# Design review: an antibody Fv against the RskA C-terminal domain

The target is the anti-sigma K factor RskA C-terminal domain-containing protein from Cereibacter changlensis. Its site combines strands bearing aliphatic and small polar side chains with loops rich in glycine, alanine and proline.

Target sequence: MAVEPRPAAPALTATLSATAEPLTFAASYDAATEELTVTHTAGPNPGADSSYELWVIVGAGAPASLGLIDAQTVTRNLPALTPGATLAVSREPLGGSPDGAPTEVLVSGVVTSS

Starting Fv: VH: EVQLVESGGGLIQPGGSLRLSCVVSGFTIRKDFMSWIRQAPGKGLEWVSVIGGPGLIHYADSVKGRFTISRDSSQNTLYLQMNSLRAEDTAVYYCARLDNDNPAWGQGTLVTVSS VL: DIQMTQSPSPLSASVGDRVTITCQASQDIYNQLNWYQQKPGKAPKLLIHDATSLQAGVPSRFSGSGSGTDFTFTISSLQPEDIATYYCQQGLSIQTTFGGGTKVEIK

This is the structural model for those sequences.
């Protein structure tokens, strides 16, 4: 009697970077569980009075916050992430954006199928 | 009332430069993604560039390395610096907010690149 | 790069005809497909977003359908003021793309 493993979900990934920025994050998304995992892979932590905040952008639409990146790896539930969407990380005041929009986007990347 | 007003178009020789401006009223440009879209005479719409912040800027392959999008939040103005202009850059250039809930387009400014 | 293929172009029809324009994406764009109307000398106007949703003030004779890669825009009864060029646009990527356009003319 075999326990059937969960079907493998399509892997979606993004590398969040910018040309002049040493900061990078790696993102992976499991469509079956609808979980986005973001890992701080290089560059400094935020300063003591700052936070990094994660955002998703579909097309040219308004960014939607996915919360703070307050650990090396964070996981967020994100329904229906698709290839072509953009993930971004901003530097914010401690505790996050005060007005629901990114203050200073440091890095971004386009979600692709791997 | 939301208004987007483009300016800076004109006639220029190949290899020349122009800077387009889009003055925005009715919303704060810093909070939105702003795009340039162009349309060659008698042709379709072509996306050119988008800006959402210093770490979120993208260009169409046809303009990469020659065009630079920027914005000045204090003047609520979007810019497109166009260098090394070519004949195929001849078009009406629109600035736009492509947000489906609050779409907004300017009336365009004509750039003609001709000898 | 997501390519959008639009047909027919051009299209001639009589007042009162049902007009159908199709748009095909080079990859799955889910429901992220918009339709624009552009009249001569004017900026494009968004009519339909997310494949089927009419913008406020858009007459009900306009409709959209489809998902995935194949999308359809319909004018149920063509009116003289509907003479324009119509564009599809994928809204999935921040690097958006437009179809080639369909010029609708009265024959």
């Amino acid at each position: 009697m075999a326990v059937e493993p969960r079907p493998a979900a399509p892997a979606l990934t993004a590398t969040l970077s910018a040309t002049a920025e040493p900061l990078t994050f790696a993102a992976s998304y499991d469509a079956a569980t609808e979980e986005l995992t973001v890992t701080h892979t290089a560059g400094p932590n935020p300063g003591a009075d700052s936070s990094y905040e994660l955002w998703v952008i579909v097309g040219a639409g308004a960014p939607a916050s996915l919360g703070l990146i307050d650990a090396q790896t964070v996981t967020r539930n994100l329904p229906a992430l698709t290839p072509g969407a953009t993930l971004a990380v901003s530097r914010e005041p401690l505790g996050g954006s005060p007005d629901g929009a990114p203050t200073e986007v440091l890095v971004s990347g386009v979600v692709t199928s791997s | 009332e939301v208004q987007l007003v483009e300016s800076g178009g004109g006639l220029i020789q190949p290899g020349g430069s122009l800077r387009l401006s889009c003055v925005v009223s009715g919303f704060t440009i810093r909070k939105d993604f702003m795009s340039w879209i162009r349309q060659a005479p008698g042709k379709g719409l072509e996306w050119v560039s988008v800006i959402g912040g210093p770490g979120l800027i993208h260009y169409a392959d046809s303009v990469k390395g020659r065009f630079t999008i920027s914005r000045d939040s204090s003047q609520n103005t979007l810019y497109l610096q166009m260098n090394s202009l070519r004949a195929e850059d001849t078009a009406v250039y629109y600035c736009a907010r492509l947000d489906n809930d609050n779409p907004a387009w300017g009336q365009g400014t004509l750039v003609t690149v001709s000898s | 790069d997501i390519q959008m293929t639009q047909s027919p172009s051009p299209l001639s029809a009589s007042v009162g005809d049902r007009v159908t324009i199709t748009c095909q994406a080079s990859q799955d764009i889910y429901n992220q497909l918009n339709w624009y109307q552009q009249k001569p000398g004017k900026a494009p106007k968004l009519l339909i977003h997310d494949a089927t949703s009419l913008q406020a003030g858009v007459p009900s004779r306009f409709s959209g359908s489809g998902s995935g890669t194949d999308f359809t825009f319909t004018i149920s009864s063509l009116q003289p003021e509907d003479i324009a060029t119509y564009y599809c646009q994928q809204g999935l990527s921040i690097q958006t793309t437009f179809g080639g356009g369909t010029k609708v003319e009265i024959k």

Numbering runs sequentially along each chain, without an antibody scheme, and binder residues are marked heavy or light. All structures and binding effects described here are computed, not measured.

At the start, heavy R30 forms a salt bridge with target D99, and heavy F33 rests on target I57 and P63. The backbone of heavy G55 hydrogen-bonds to target V105 and S108, and heavy L56 also meets that serine. Light Y30, L92 and I94 together cover target G59 and T82 to G84. Each variant is built on and compared with the best design so far, called the reference.

## Heavy L to I at position 56

Predicted affinity for the variant with heavy L to I at position 56 goes down. In the reference this CDR-H2 leucine lies against target S108, but with isoleucine the Fv cannot be placed reliably. Branching nearer the backbone may suit the starting loop poorly, though no contacts are available to confirm this. The reference stands.

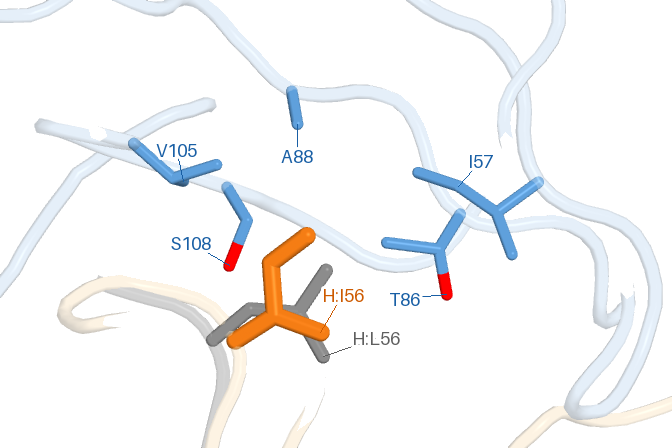
Heavy L to I at position 56 is laid onto the earlier pose, with the old side chain gray, the new one orange and target residues, including V105 and S108, blue. Each close-up shows one of several predicted models, with close polar atoms joined by dashes; the text counts only contacts that most of the models share.

## Heavy G to V at position 55

All told, the variant with heavy G to V at position 55 is predicted to bind the target more strongly. CDR-H2 gives up the glycine's backbone hydrogen bonds to target V105 and S108, and the valine packs against target V105. Heavy D99 also gains contact with target G61. Covering a nonpolar strand residue plausibly outweighs the lost bonds. This variant becomes the reference.

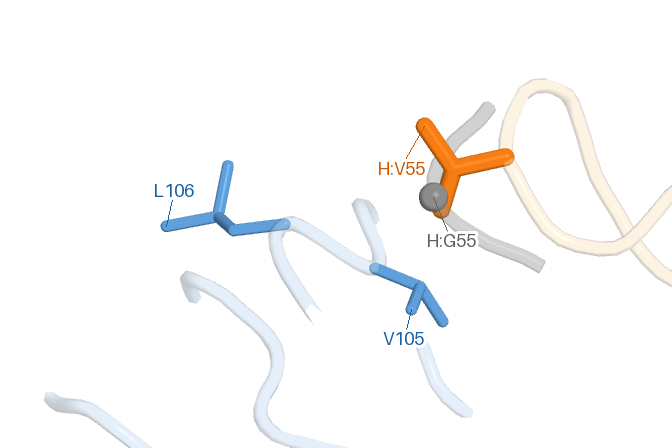
Heavy G to V at position 55 is shown with target V105 and L106.

## Heavy F to Y at position 33, L to E at 56 and L to G at 98; light L to Y at 92

The variant with these four mutations is expected to bind far less tightly than the reference. Beforehand, heavy F33 covers target I57, A60 and P63, heavy L56 meets target V105, heavy L98 grazes target A60, and light L92 lies on target P83 and G84. Afterward, no dependable pose emerges. Adding hydroxyls and a charge against a largely nonpolar surface may be costly, but no single mutation can be blamed. None is kept.

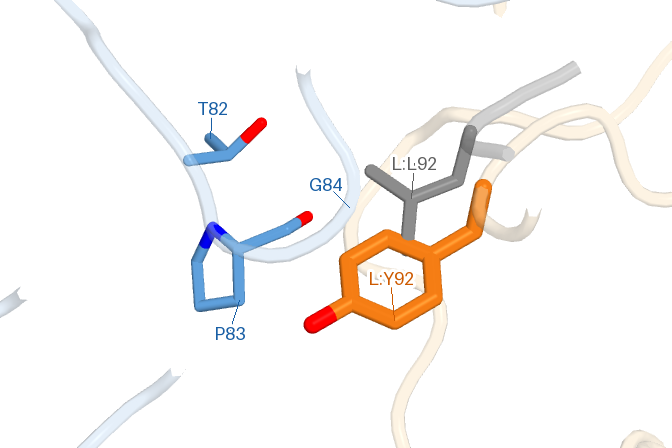
Light L to Y at position 92 is laid onto the earlier pose beside target T82, P83 and G84.

## Heavy D to Y at position 32

Given heavy D to Y at position 32, binding is expected to improve. Neither side chain holds a steady target contact from this CDR-H1 position. Elsewhere, heavy D99 gains a hydrogen bond to the backbone of target A62, while light L92 loses target G84. The benefit may be indirect, with the uncharged ring helping to position CDR-H3. The tyrosine is carried forward.

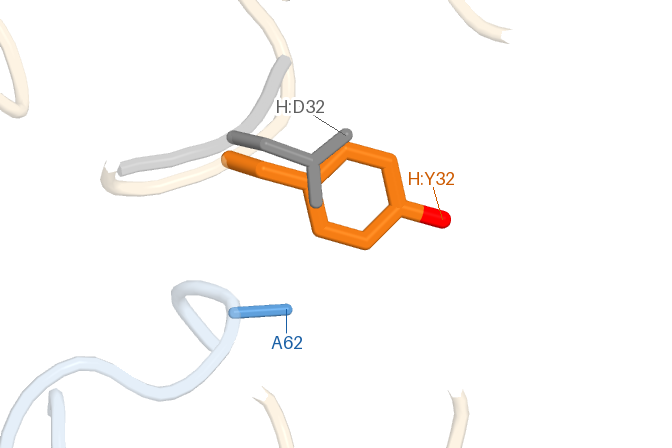
Heavy D to Y at position 32 is shown with target A62.

## Light Q to Y at position 32

Consider light Q to Y at position 32. It makes little difference to predicted binding. The CDR-L1 glutamine only brushes target V58, whereas the tyrosine packs against it. Light L92 gains target G84 and light I94 gains target T86, but heavy D99 loses its hydrogen bond to target A62. These changes may cancel, and the reference keeps glutamine.

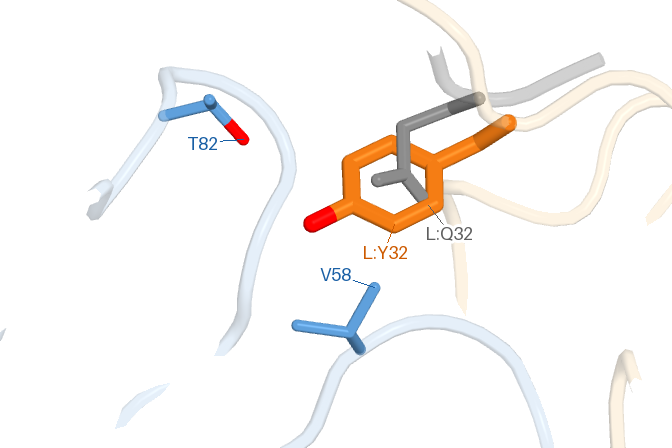
Light Q to Y at position 32 is shown with target V58 and T82.

## Heavy R to D at position 30, L to I at 56 and D to S at 99; light Y to W at 30

Predicted affinity for this combined variant falls steeply. In the reference, heavy R30 pairs with target D99 and hydrogen-bonds to the backbone of target P102. Heavy L56 meets target V105, heavy D99 engages target G61 and A62, and light Y30 lies on target T82 and P83. The variant has no trustworthy placement. Repulsion between the new aspartate and target D99 is one possible cause, but it is not isolated. The set is dropped.

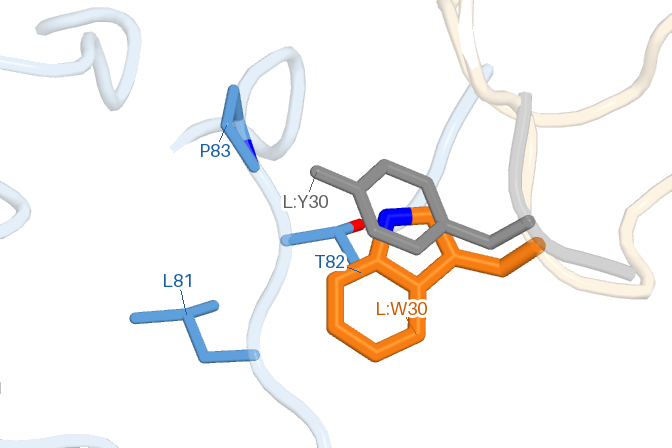
Light Y to W at position 30 is laid onto the earlier pose beside target L81, T82 and P83.

## Heavy R to L at position 30, F to T at 33, L to I at 98 and D to L at 99

Overall, this variant is modelled as binding far more weakly, and its pose is uncertain. Leucines cannot reproduce the polar bonds from heavy R30 to target D99 and P102, or from heavy D99 to target A62. Threonine offers much less surface than heavy F33 for target I57, A60 and P63, while heavy L98 only skims target A60 to begin with. Several losses may add up. The reference is unchanged.

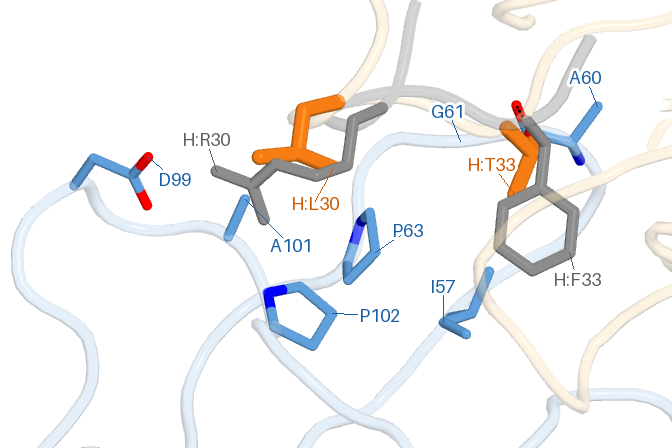
Heavy F to T at position 33 and R to L at position 30 are shown with target residues including I57, P63, D99 and P102.

## Light I to Q at position 94

The variant with light I to Q at position 94 is expected to bind more tightly than the reference. The CDR-L3 isoleucine sits against target G59, whereas glutamine hydrogen-bonds to target T86. Light L92 also regains target G84. A flexible amide appears to suit this polar spot on the strand better than a hydrocarbon does. The glutamine is retained.

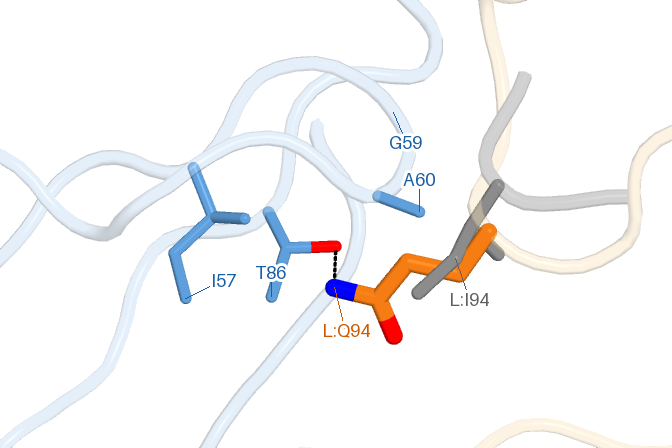
Light I to Q at position 94 is shown with target I57, G59, A60 and T86.

## Heavy R to L at position 30

With heavy R to L at position 30 alone, expected binding is diminished. The salt bridge to target D99 and the hydrogen bond to the backbone of target P102 disappear, and leucine finds no lasting contact. Heavy K31 takes over the salt bridge, while heavy D99 loses its bond to target A62. A neighboring positive charge apparently cannot replace everything the arginine does, so arginine stays.

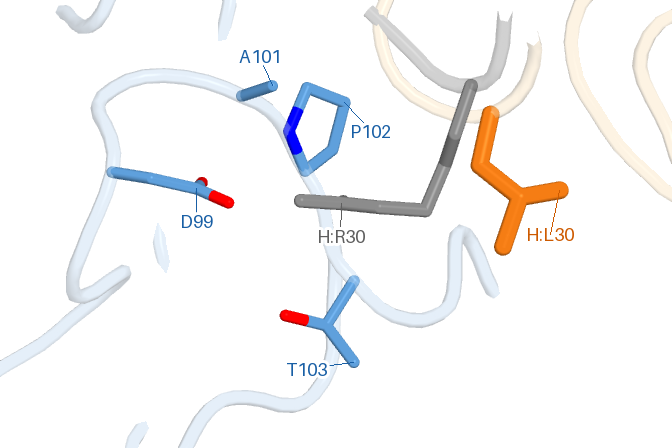
Heavy R to L at position 30 is shown with target D99, A101, P102 and T103.

## Light Q to Y at position 32, alongside light Q94

Take light Q to Y at position 32 on the updated reference. It leaves predicted binding about the same. Tyrosine again firms up a marginal contact with target V58, and heavy V55 reaches target A18. However, heavy Y32 loses the packing it has by now on target A62, and heavy D99 releases target G61 and A62. The gains seem to be offset, and the mutation is not kept.

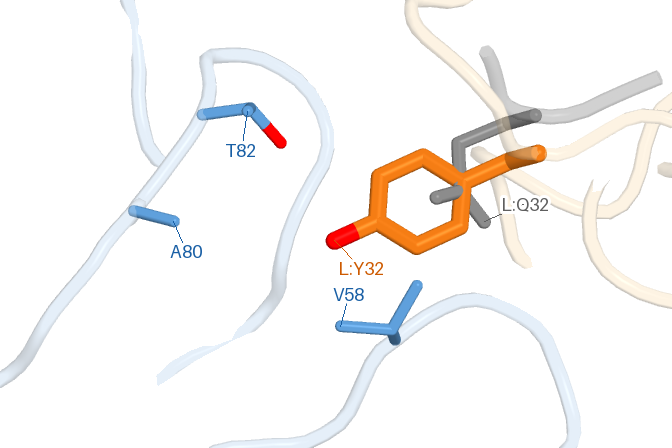
Light Q to Y at position 32 is shown with target V58, A80 and T82.

## Heavy F to L at position 33

Predicted affinity for the variant with heavy F to L at position 33 goes up. Leucine covers target I57, A60 and P63, just as phenylalanine does. Around it, heavy L56 gains target I57, heavy L98 settles onto target A60, and light L92 shifts from target G84 to P83. The smaller, still hydrophobic side chain may let neighboring loops seat more closely. This becomes the reference.

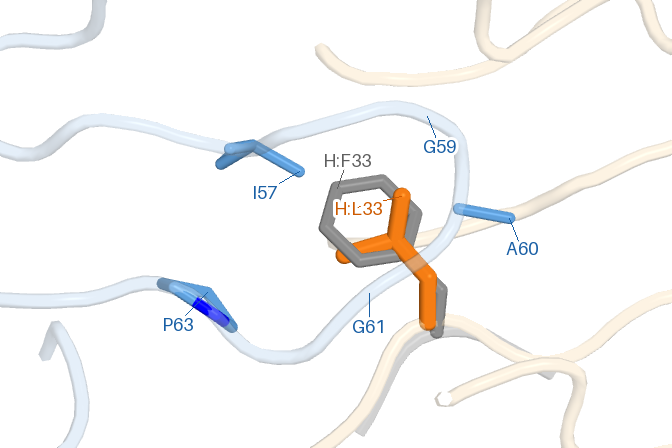
Heavy F to L at position 33 is shown with target residues including I57, A60 and P63.

## Light S to I at position 93

On balance, the variant with light S to I at position 93 is predicted to bind much the same. The CDR-L3 serine lightly touches target G59, A60 and G84, and isoleucine packs on target G84. A glycine offers little surface to bury, which may explain the lack of benefit. Serine stays.

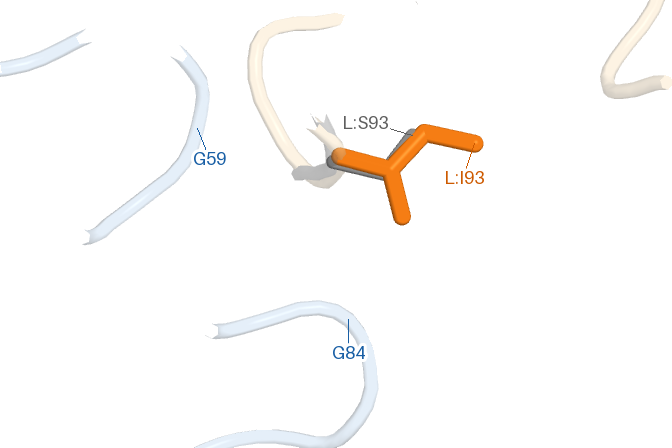
Light S to I at position 93 is shown with target G59 and G84.

## Heavy G to S at position 53

The variant with heavy G to S at position 53 is expected to bind about as well as the reference. The CDR-H2 glycine has no stable contact, while serine reaches target V105. In exchange, heavy L56 loses target I57 and light L92 loses target P83. The trade looks even, and the reference stands.

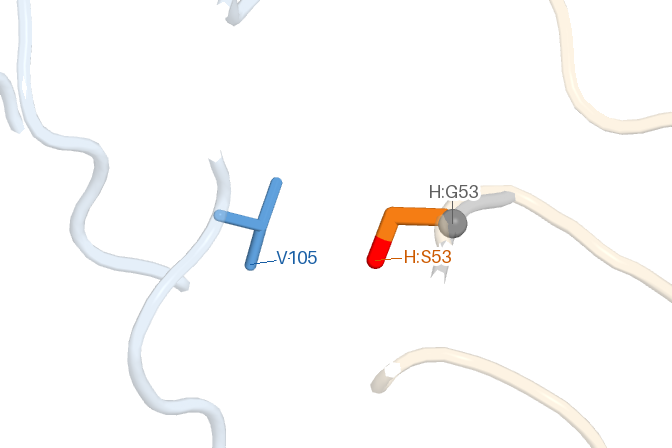
Heavy G to S at position 53 is shown with target V105.

## Light Q to Y at position 32, alongside heavy L33

Given light Q to Y at position 32 in this background, expected binding is essentially unaltered. Where glutamine grazes target V58, the ring lies across target V58 and T82. Light L92 gains a backbone hydrogen bond with target G59 but leaves target P83. The broader contact brings no clear advantage, and the variant is set aside.

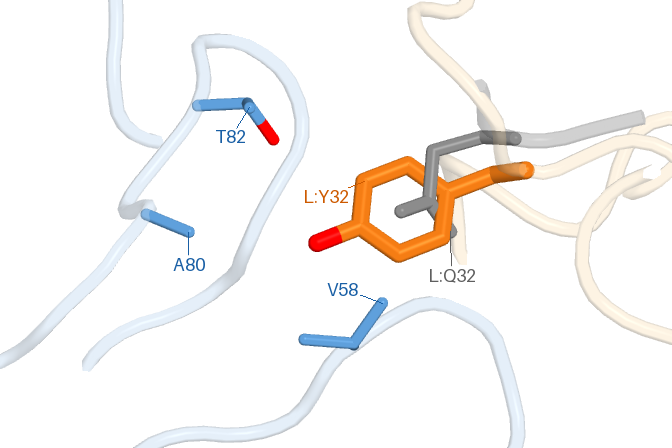
Light Q to Y at position 32 appears beside target V58, A80 and T82.

## Heavy S to V at position 35

Turn to heavy S to V at position 35. It hardly changes predicted binding. Both side chains make only glancing contact with target A60, so this CDR-H1 position probably lies too far back for added hydrophobicity to matter. Serine remains.

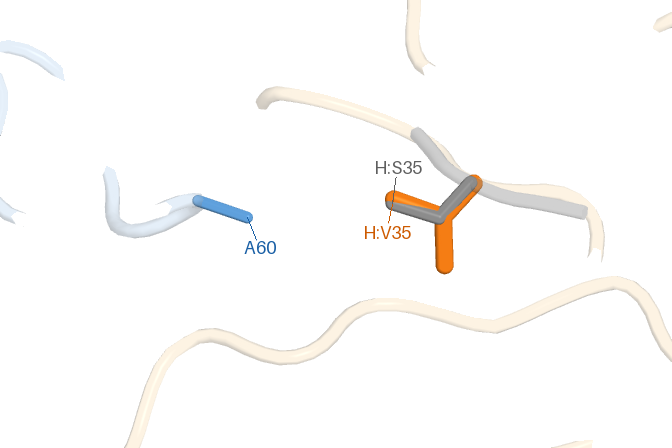
Heavy S to V at position 35 is shown with target A60.

## Heavy G to F at position 52, G to S at 53 and L to I at 56; light Q to Y at 32

Predicted affinity for the variant with these four mutations rises. Neither glycine has a steady contact, but heavy F52 now spans target P63, P102 and V105, and heavy S53 also meets target V105. Heavy position 56 keeps target V105 and trades target I57 for S108. Light Y32 turns a faint touch on target V58 into packing on V58 and T82. Light L92 gains the backbone bond with target G59 and loses target P83, while heavy D99 loses its bond to target A62.

An aromatic ring against prolines and valine is chemically attractive, but heavy F52 is not tested alone and cannot take the credit. In earlier references, heavy S53 and light Y32 are each predicted to be neutral and heavy I56 harmful, so context may matter. All four are carried forward.

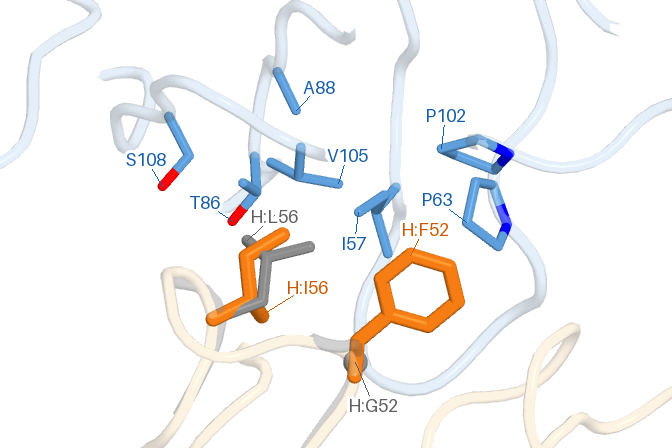
Heavy L to I at position 56 and G to F at position 52 are shown with target residues including P63, P102, V105 and S108.

## Light Y to F at position 32

All told, the variant with light Y to F at position 32 is computed to bind about the same. Either ring packs against target V58 and T82, which suggests the hydroxyl matters little. Light L92 loses its backbone bond with target G59 at no evident cost. Tyrosine stays.

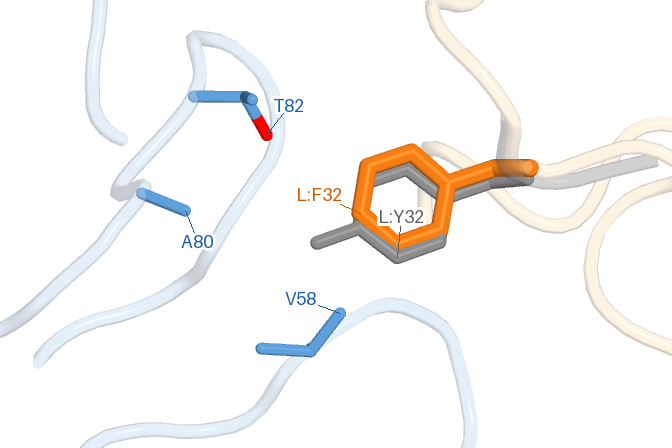
Light Y to F at position 32 is shown with target V58, A80 and T82.

## The resulting design

The best design carries heavy Y32, L33, F52, S53, V55 and I56, with light Y32 and Q94. It is predicted to bind far better than the starting Fv, and its interface is modelled with confidence.

Final Fv: VH: EVQLVESGGGLIQPGGSLRLSCVVSGFTIRKYLMSWIRQAPGKGLEWVSVIFSPVIIHYADSVKGRFTISRDSSQNTLYLQMNSLRAEDTAVYYCARLDNDNPAWGQGTLVTVSS VL: DIQMTQSPSPLSASVGDRVTITCQASQDIYNYLNWYQQKPGKAPKLLIHDATSLQAGVPSRFSGSGSGTDFTFTISSLQPEDIATYYCQQGLSQQTTFGGGTKVEIK

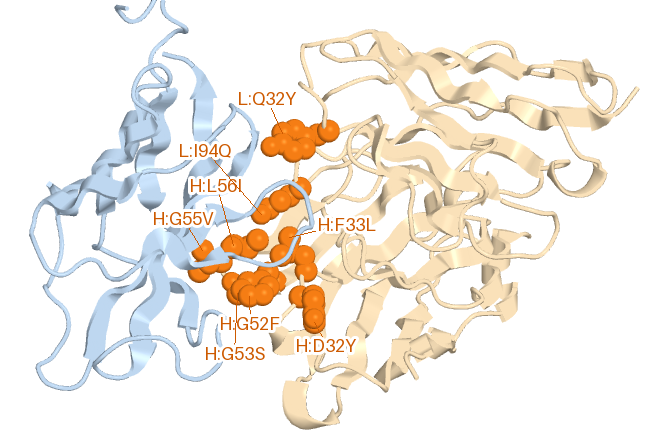
The whole final complex shows the target in pale blue and the binder in pale orange, with side chains that differ from the start as orange spheres.

## What this target wants from a binder

The predictions favor well-fitted hydrophobic side chains over target I57, A60, P63 and V105. Leucine is preferred to phenylalanine at heavy position 33, and valine to glycine at heavy position 55. Heavy F52, S53 and I56 add coverage around target V105, though their benefit appears only as a set with light Y32.

Around this patch, the predictions favor specific polar partners: arginine at heavy position 30 for target D99 and the P102 backbone, and glutamine at light position 94 for target T86. Tyrosine is preferred to aspartate at heavy position 32, perhaps indirectly. Light Y30, light L92 and heavy D99 also line the interface, but none is varied alone.

Little is predicted from simply enlarging light positions 32 and 93 or heavy position 35. The changes to avoid are removing heavy R30 and replacing several established contact residues at once with side chains of very different charge, polarity or size.